# Designing a minibinder against an *Acetobacter malorum* cyclic nucleotide-binding domain-containing protein

Target sequence: MFSALRLFDGVSKREKRVLLSSVKKTMFAPGVILFKKNDKPKNLWIVFDGIIHLRSPHPEKKENITVMSMITGDFLLPAAVVTRQPYLLEAYCASAATMLQIDANIIDVLCSLHSSFAAEAQ

Starting minibinder: PGPEELERDLERAARAVGRRLREKRAAAPAALRDPRLRAQLRRLGAAIERGDEAEVRRVLRTMSIRDLHLVASMQLNDVLPFVIEVLKERQ

In silico complex, binder last:
Amino acid sequence: MFSALRLFDGVSKREKRVLLSSVKKTMFAPGVILFKKNDKPKNLWIVFDGIIHLRSPHPEKKENITVMSMITGDFLLPAAVVTRQPYLLEAYCASAATMLQIDANIIDVLCSLHSSFAAEAQ
Amino acid sequence: PGPEELERDLERAARAVGRRLREKRAAAPAALRDPRLRAQLRRLGAAIERGDEAEVRRVLRTMSIRDLHLVASMQLNDVLPFVIEVLKERQ
């Protein structure tokens, strides 16, 4: 969380323009799974509109436990993206959702240029 | 949508992200006024730093469901697996 808040503060105005130009905006129907538990991150996901549940399957029940509800302006598990660690939760569209996605490789470049910020992200 | 419309959408999205982050920063001081939660968070941080997994679990098990979700919302890789584990125990 704290590290995700710092991602954009340390980025130059020129870098922010490049970052924004690489963002993809995509609409999803309710019920869509954006990523599953244990997937390797391919994108940094940001909620533009809608509600996303970050959830995990219960070992003894046939339902998921919603750990977090994410809304407009929230990043989805940004620490996993920065560290290239598998997702601990799946992302479920609890509503129709519009998402912004940034290729994780672009995030890697920004982290390499701002190494002190990457260390704080961990 | 044309290039200018996409550009405006992306600028609006960037402002929404900034607004949301400021909202979360503003809400954190209110939660941190609880002395018990502050003590629990200090214990949790220390346990994480030294890799004491048993202590991490002990601290998390003393927390309310609401506070467990608050900790989860920090989205920290070192803490999140334990929060998920404890939430599953409580369900």
């Amino acid at each position: 969380m704290f590290s995700a808040l710092r991602l954009f503060d340390g980025v130059s105005k020129r870098e922010k323009r490049v970052l924004l130009s690489s963002v993809k905006k995509t609409m999803f129907a309710p019920g869509v799974i954006l990523f599953k538990k244990n997937d390797k991150p391919k994108n940094l996901w940001i909620v533009f509109d809608g509600i996303i549940h970050l959830r995990s399957p219960h070992p003894e029940k046939k339902e998921n436990i919603t750990v977090m509800s994410m809304i407009t302006g929230d990043f989805l598990l940004p620490a996993a993206v920065v560290t290239r660690q598998p997702y601990l939760l799946e992302a479920y569209c609890a509503s129709a959702a519009t998402m912004l996605q940034i290729d994780a490789n672009i995030i890697d470049v920004l982290c390499s240029l701002h190494s002190s910020f990457a260390a704080e992200a961990q | 949508p044309g290039p200018e419309e996409l550009e405006r959408d992306l600028e609006r999205a960037a402002r929404a992200v900034g607004r949301r982050l400021r909202e979360k920063r503003a809400a954190a001081p209110a939660a941190l006024r609880d002395p018990r939660l502050r003590a629990q968070l200090r214990r949790l941080g220390a346990a994480i730093e030294r890799g004491d997994e048993a202590e991490v679990r002990r601290v998390l098990r003393t927390m309310s469901i609401r506070d467990l979700h608050l900790v989860a919302s920090m989205q920290l890789n070192d803490v999140l697996p334990f929060v998920i584990e404890v939430l599953k125990e409580r369900q």

All structures and outcomes here are computed, and none has been tested by experiment.

## R25Y/Q75M

The R25Y/Q75M variant ranked far worse than the starting design and could not be placed reliably on the target. Binder Arg25 had no stable contact, whereas the loop residue Gln75 lay against target Met68 and hydrogen-bonded to the backbone of Phe75 and Leu77. Methionine cannot replace those bonds, but either mutation could have been responsible.

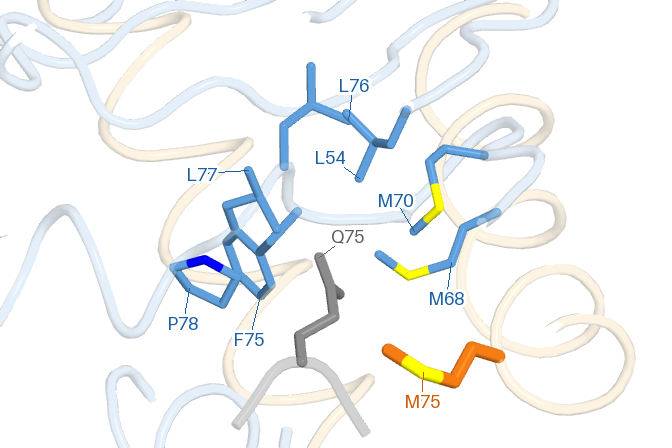
Q75M overlaid on the earlier pose near target Met68, Phe75 and Leu77, with the old side chain gray, the new one orange and target residues blue. In every panel, a dashed line is a polar contact in that particular model; the text goes by what most predictions agree on, which may be fewer bonds.

## R25E

R25E alone left the ranking essentially unchanged and was not kept. Neither arginine nor glutamate at this helix 1 position engaged the target consistently, which may explain why the charge reversal mattered so little.

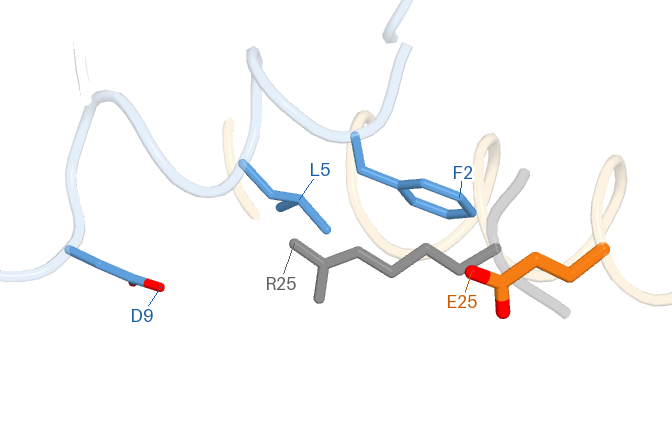
R25E with target Phe2, Leu5 and Asp9.

## A72E/L87D

The calculation strongly disfavored A72E/L87D, which gave no dependable binding pose. Binder Ala72, in helix 4, had grazed target Val67 and Met68, while Leu87, in helix 5, rested on Val67. Bringing carboxylates to this nonpolar patch probably cost hydration without supplying a charged partner.

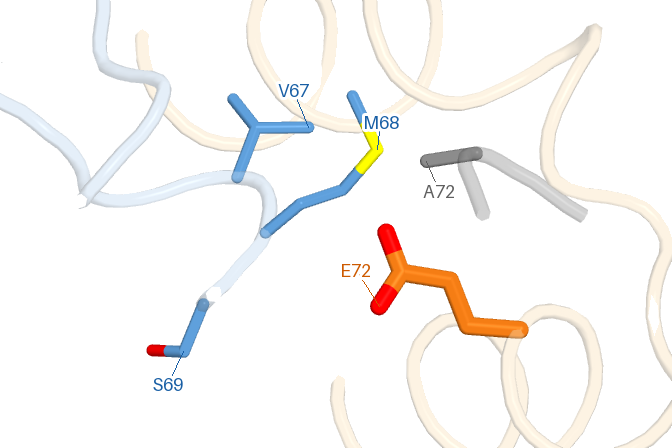
A72E overlaid on the earlier pose beside target Val67, Met68 and Ser69.

## A13E/R25Y

With A13E/R25Y, the modelled interface deteriorated sharply and no convincing pose remained. Ala13, in binder helix 1, had sat against target Phe48, where a larger, charged side chain plausibly fits poorly. However, R25Y had now appeared in both this variant and R25Y/Q75M, so the tyrosine was also a suspect.

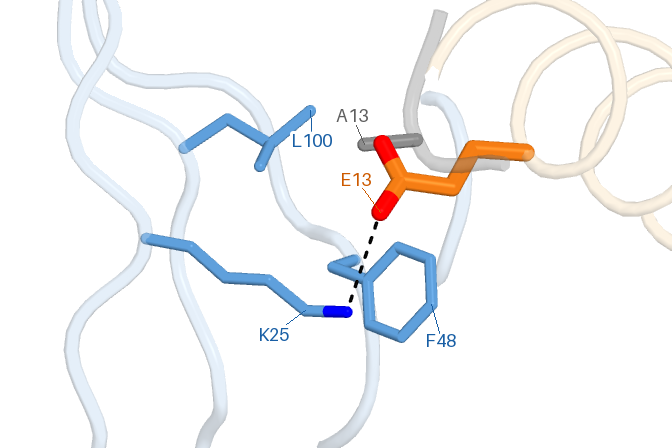
A13E with target Lys25, Phe48 and Leu100.

## I84K

I84K was predicted to bind far worse, with no well-defined placement on the target. Ile84, in binder helix 5, had made a hydrophobic contact with target Leu89. This single mutation suggests that the site needs nonpolar packing and accommodates a positive charge badly.

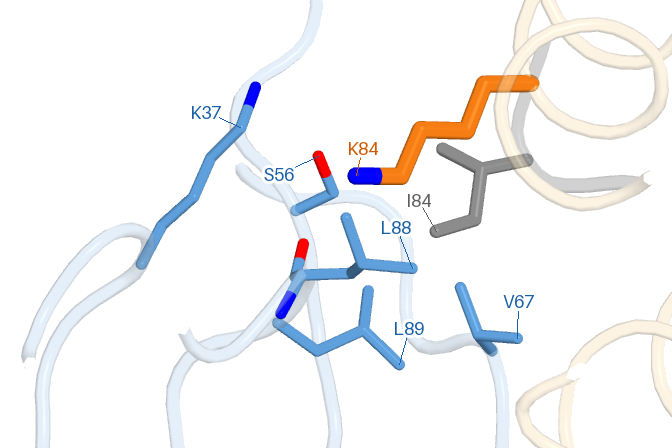
I84K overlaid on the earlier pose among target Lys37, Val67, Leu88 and Leu89.

## Q91E

Q91E ranked about level with the parent sequence, which stayed in place. The binder's terminal residue retained its backbone hydrogen bond to target Lys61 and gained contact with His58 and Ile65. Binder Ala72 settled against target Met68, but binder His69 lost its hydrogen bond and packing with Val67, so gains and losses may have cancelled.

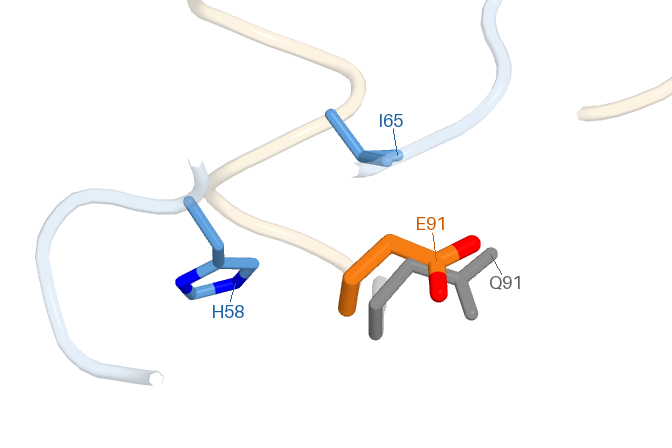
Q91E beside target His58 and Ile65.

## Q75F

The calculation neither favored nor disfavored Q75F to any real degree, and it was not adopted. Phenylalanine made no lasting target contact, giving up the glutamine's packing and hydrogen bonds, while binder Ala16 came to rest on target Thr72. Gln75 therefore seemed dispensable, making lost hydrogen bonds an insufficient explanation for R25Y/Q75M.

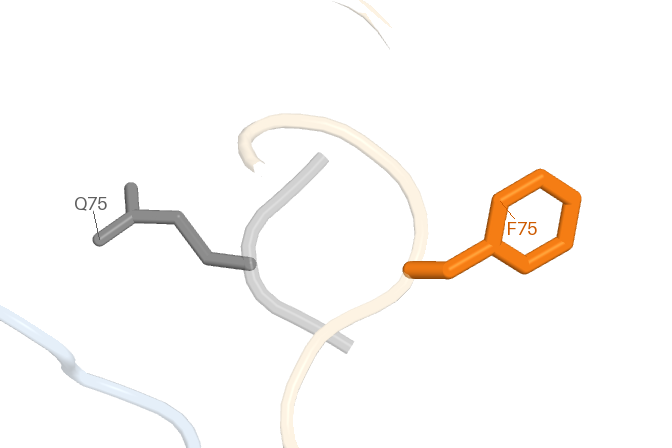
Q75F with the old binder overlaid on the new pose and no target residue near enough to draw.

## A16E/L80V

A16E/L80V ranked far below the parent sequence and yielded no trustworthy pose. Binder Ala16 had just reached target Thr72 and Gly73, and Leu80, in helix 5, had nestled against Met68 and Leu88. Glutamate may have crowded the first site, or the shorter valine may have underfilled the second.

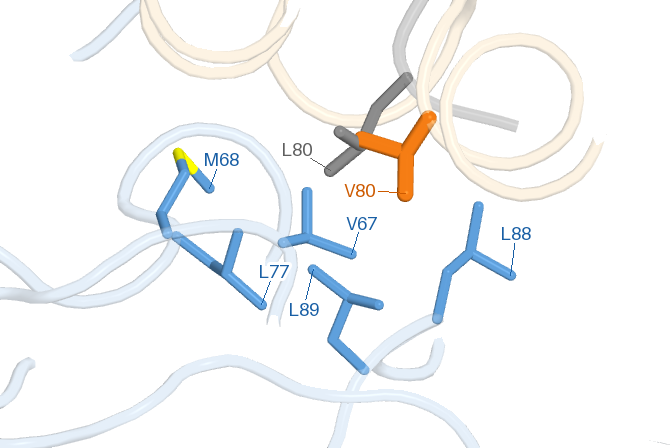
L80V among target Val67, Met68, Leu77, Leu88 and Leu89.

## R15E/A30E

R15E/A30E was predicted to stabilize the complex and became the parent sequence. Neither helix 1 position held a steady target contact before or after, although binder Leu10 newly met target Phe8. The added negative charge might suit this arginine-rich binder, but the contacts do not really explain the gain.

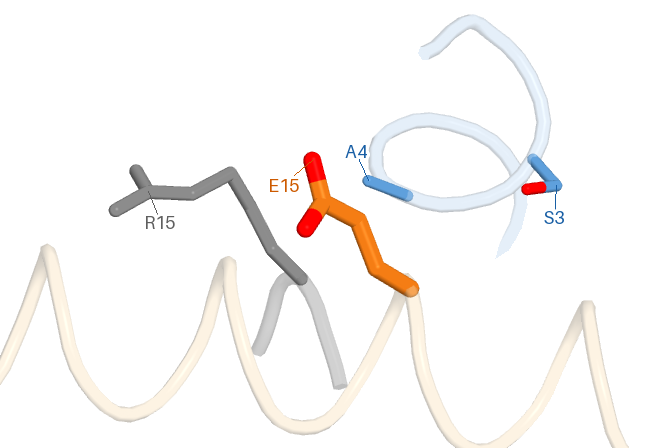
R15E near target Ser3 and Ala4.

## L21K/N77E

Adding L21K/N77E made the ranking much worse and left the binding pose unresolved. Leu21, in binder helix 1, had only brushed target Glu120. The loop residue Asn77 had hydrogen-bonded to target Thr83, Gln85 and the backbone of Ala79. Glutamate is longer and cannot donate hydrogen bonds when charged, making it the likelier cause.

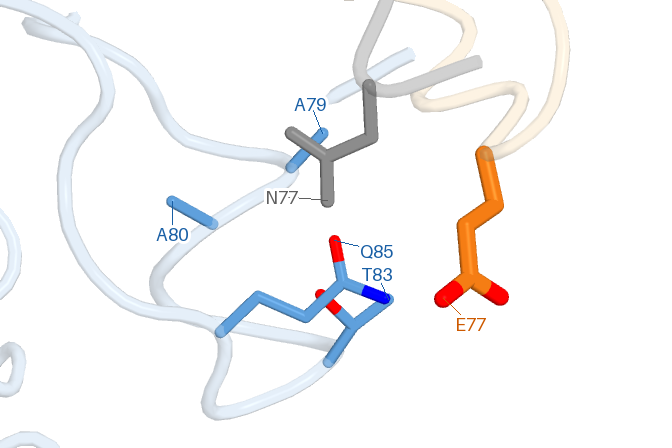
N77E overlaid on the earlier pose with target Ala79, Ala80, Thr83 and Gln85.

## A14L/L21K

The modelled interface improved with A14L/L21K, and both mutations were carried forward. In helix 1, Leu14 kept the alanine's contact with target Phe8 and extended to Val11. Lys21 formed a salt bridge with target Asp9 and a hydrogen bond to the backbone of Leu5. Binder Ala13 also reached target Leu100, while binder Glu7 and Leu10 lost contact with Lys16 and Phe8, respectively.

Both new side chains complemented their surroundings, so neither can take sole credit. Lysine's acceptance here also pointed toward N77E as the problem in the previous variant.

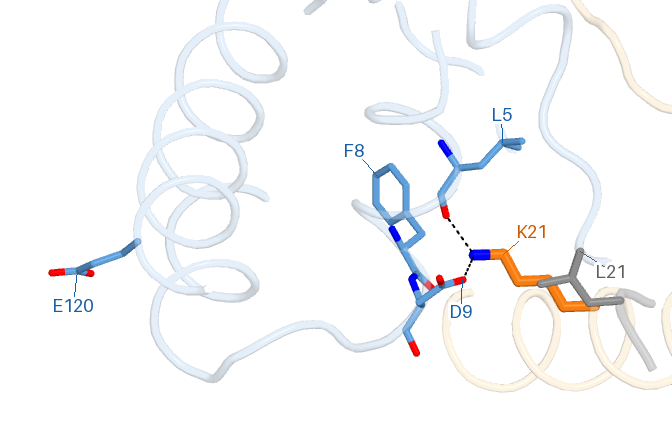
L21K with target Leu5, Phe8, Asp9 and Glu120.

## P29A

P29A was predicted to bind better and joined the parent sequence. Neither residue touched the target consistently, so the contacts offer no explanation. Proline lacks the backbone NH used in helical hydrogen bonding, and alanine may simply have suited helix 1 better.

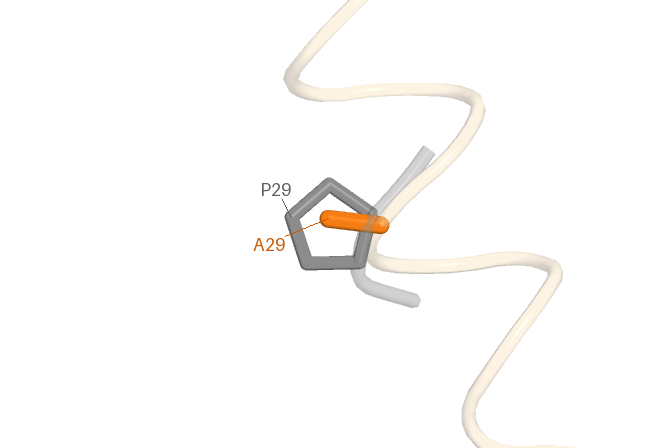
P29A, with no target residue close enough to be shown.

## L80F

L80F was predicted to destabilize the complex and was dropped. The ring kept the contacts with target Met68 and Leu88 and added Leu77 and Leu89. Nearby, however, binder Gln75 shifted its packing from target Pro78 to Leu77 and lost its hydrogen bond to the Phe75 backbone, while binder Asn77 lost its bond to Ala79. The extra bulk apparently disturbed the neighboring loop.

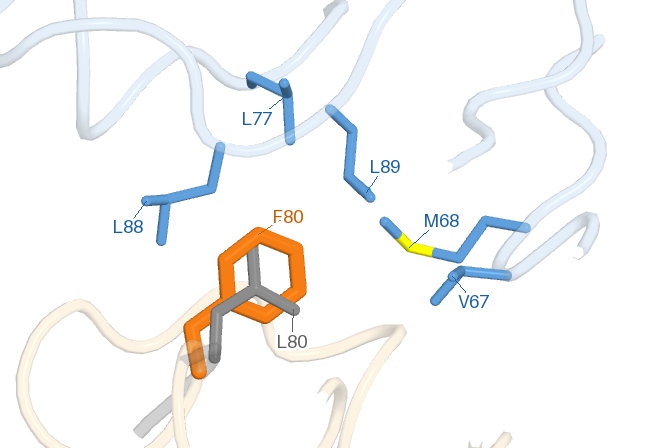
L80F surrounded by target Val67, Met68, Leu77, Leu88 and Leu89.

## V17L/I84S

V17L/I84S fell far behind the parent sequence in the ranking. In helix 1, Leu17 kept target Phe75 but traded Gly73 for Phe8, and binder Ala13 came away from Phe48 and Leu100. Ser84 only skimmed target Val67 and Leu89, and binder His69 lost its packing against Val67. Weaker hydrophobic contact at 84 would agree with I84K, though a displaced helix 1 may also have contributed.

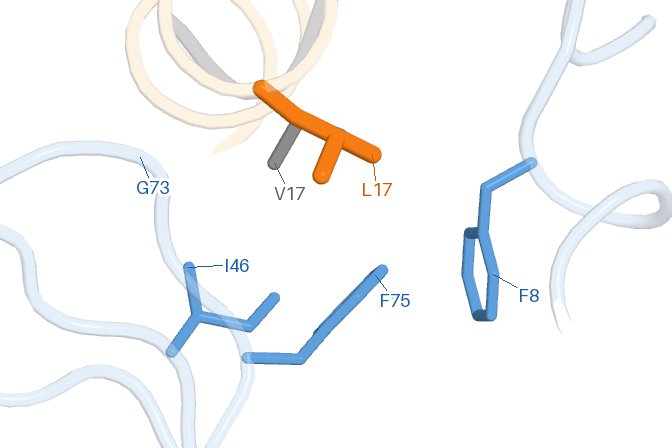
V17L with target Phe8, Ile46, Gly73 and Phe75.

## V17F/N77F

The calculation disfavored V17F/N77F, leaving the parent sequence unchanged. Phe17 added target Phe8 to the valine's contacts, but binder Ala13 again lost Phe48 and Leu100, and Lys21 lost its hydrogen bond to Leu5. Binder Phe77 leaned on target Gln85, forfeiting the asparagine's bonds to Ala79 and Thr83. Either change could account for the decline, although the repeated loss at Ala13 suggests that larger residues at 17 nudge the helix away.

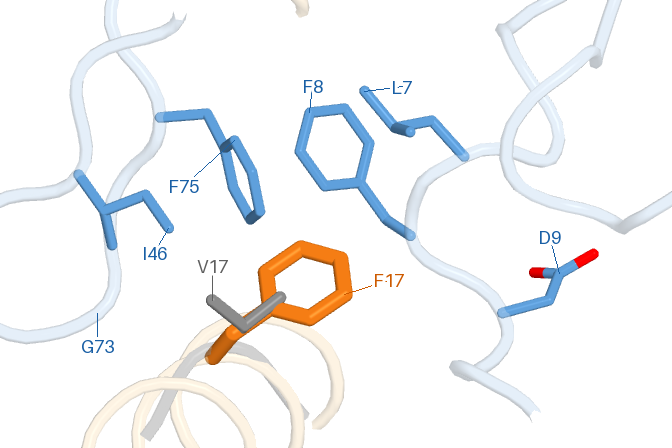
V17F among target Phe8, Asp9, Ile46, Gly73 and Phe75.

## A72G/L87Q

A72G/L87Q was predicted to bind worse and was set aside. Gly72 only grazed target Met68, and Gln87 lightly touched Ile65 and Val67 in place of the leucine's firmer contact. Binder His69 also lost its packing and hydrogen bond with Val67. Reduced nonpolar coverage, a glycine-loosened helix 4, or both could explain the result.

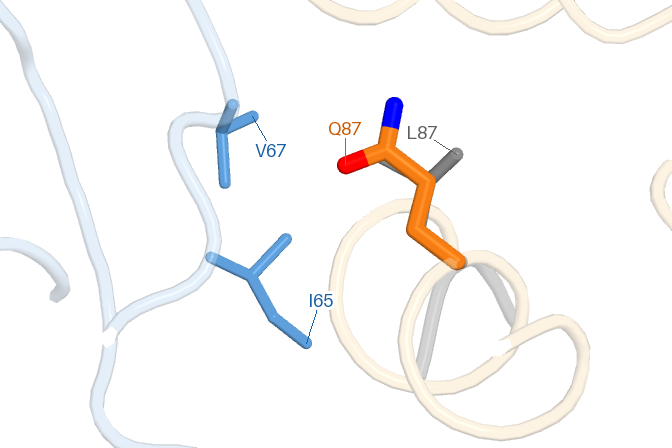
L87Q beside target Ile65 and Val67.

## What the predictions favor for this target

The best design combined A14L, R15E, L21K, P29A and A30E. It ranked far better than the start and had a confidently modelled interface.

Final sequence: PGPEELERDLERALEAVGRRKREKRAAAAEALRDPRLRAQLRRLGAAIERGDEAEVRRVLRTMSIRDLHLVASMQLNDVLPFVIEVLKERQ

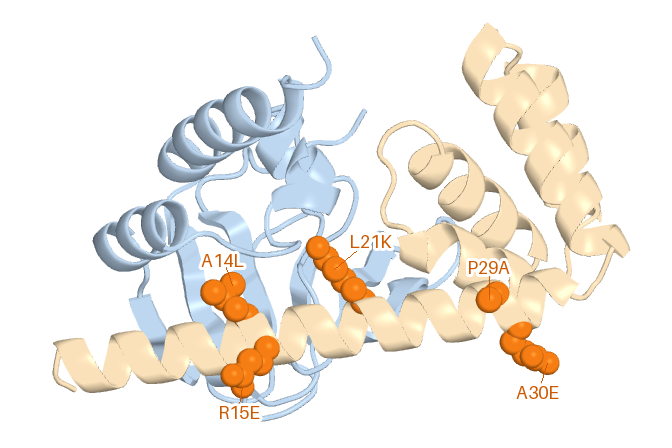
The final complex, with the target pale blue, the binder pale orange and side chains that differ from the start as orange spheres.

Along binder helix 1, the predictions favor nonpolar side chains of the appropriate size: Leu10 against target Leu19 and Leu20, Ala13 against Phe48 and Leu100, Leu14 against Phe8 and Val11, and Val17 against Gly73 and Phe75. Salt bridges border this strip, linking binder Asp9 to target Lys25, Glu11 to target Lys16, Arg20 and Lys24 to target Asp74, and Lys21 to target Asp9.

On helix 5, the calculations favor aliphatic Leu80, Ile84 and Leu87 over target Met68, Leu88, Leu89 and Val67. Binder His69 and Lys88 add hydrogen bonds, and a small polar amide appears best at 77, facing target Ala79 and Thr83. Positions 75 and 91 tolerated the individual substitutions tried, while the gains from positions 15, 29 and 30 show that residues outside the interface can matter too.

The clearest things to avoid are lysine at 84 and phenylalanine at 80, each disfavored alone. Paired mutations more tentatively argue against acids at 13, 16, 72, 77 and 87, extra bulk at 17, tyrosine at 25, and polar replacements for the hydrophobic residues of helix 5.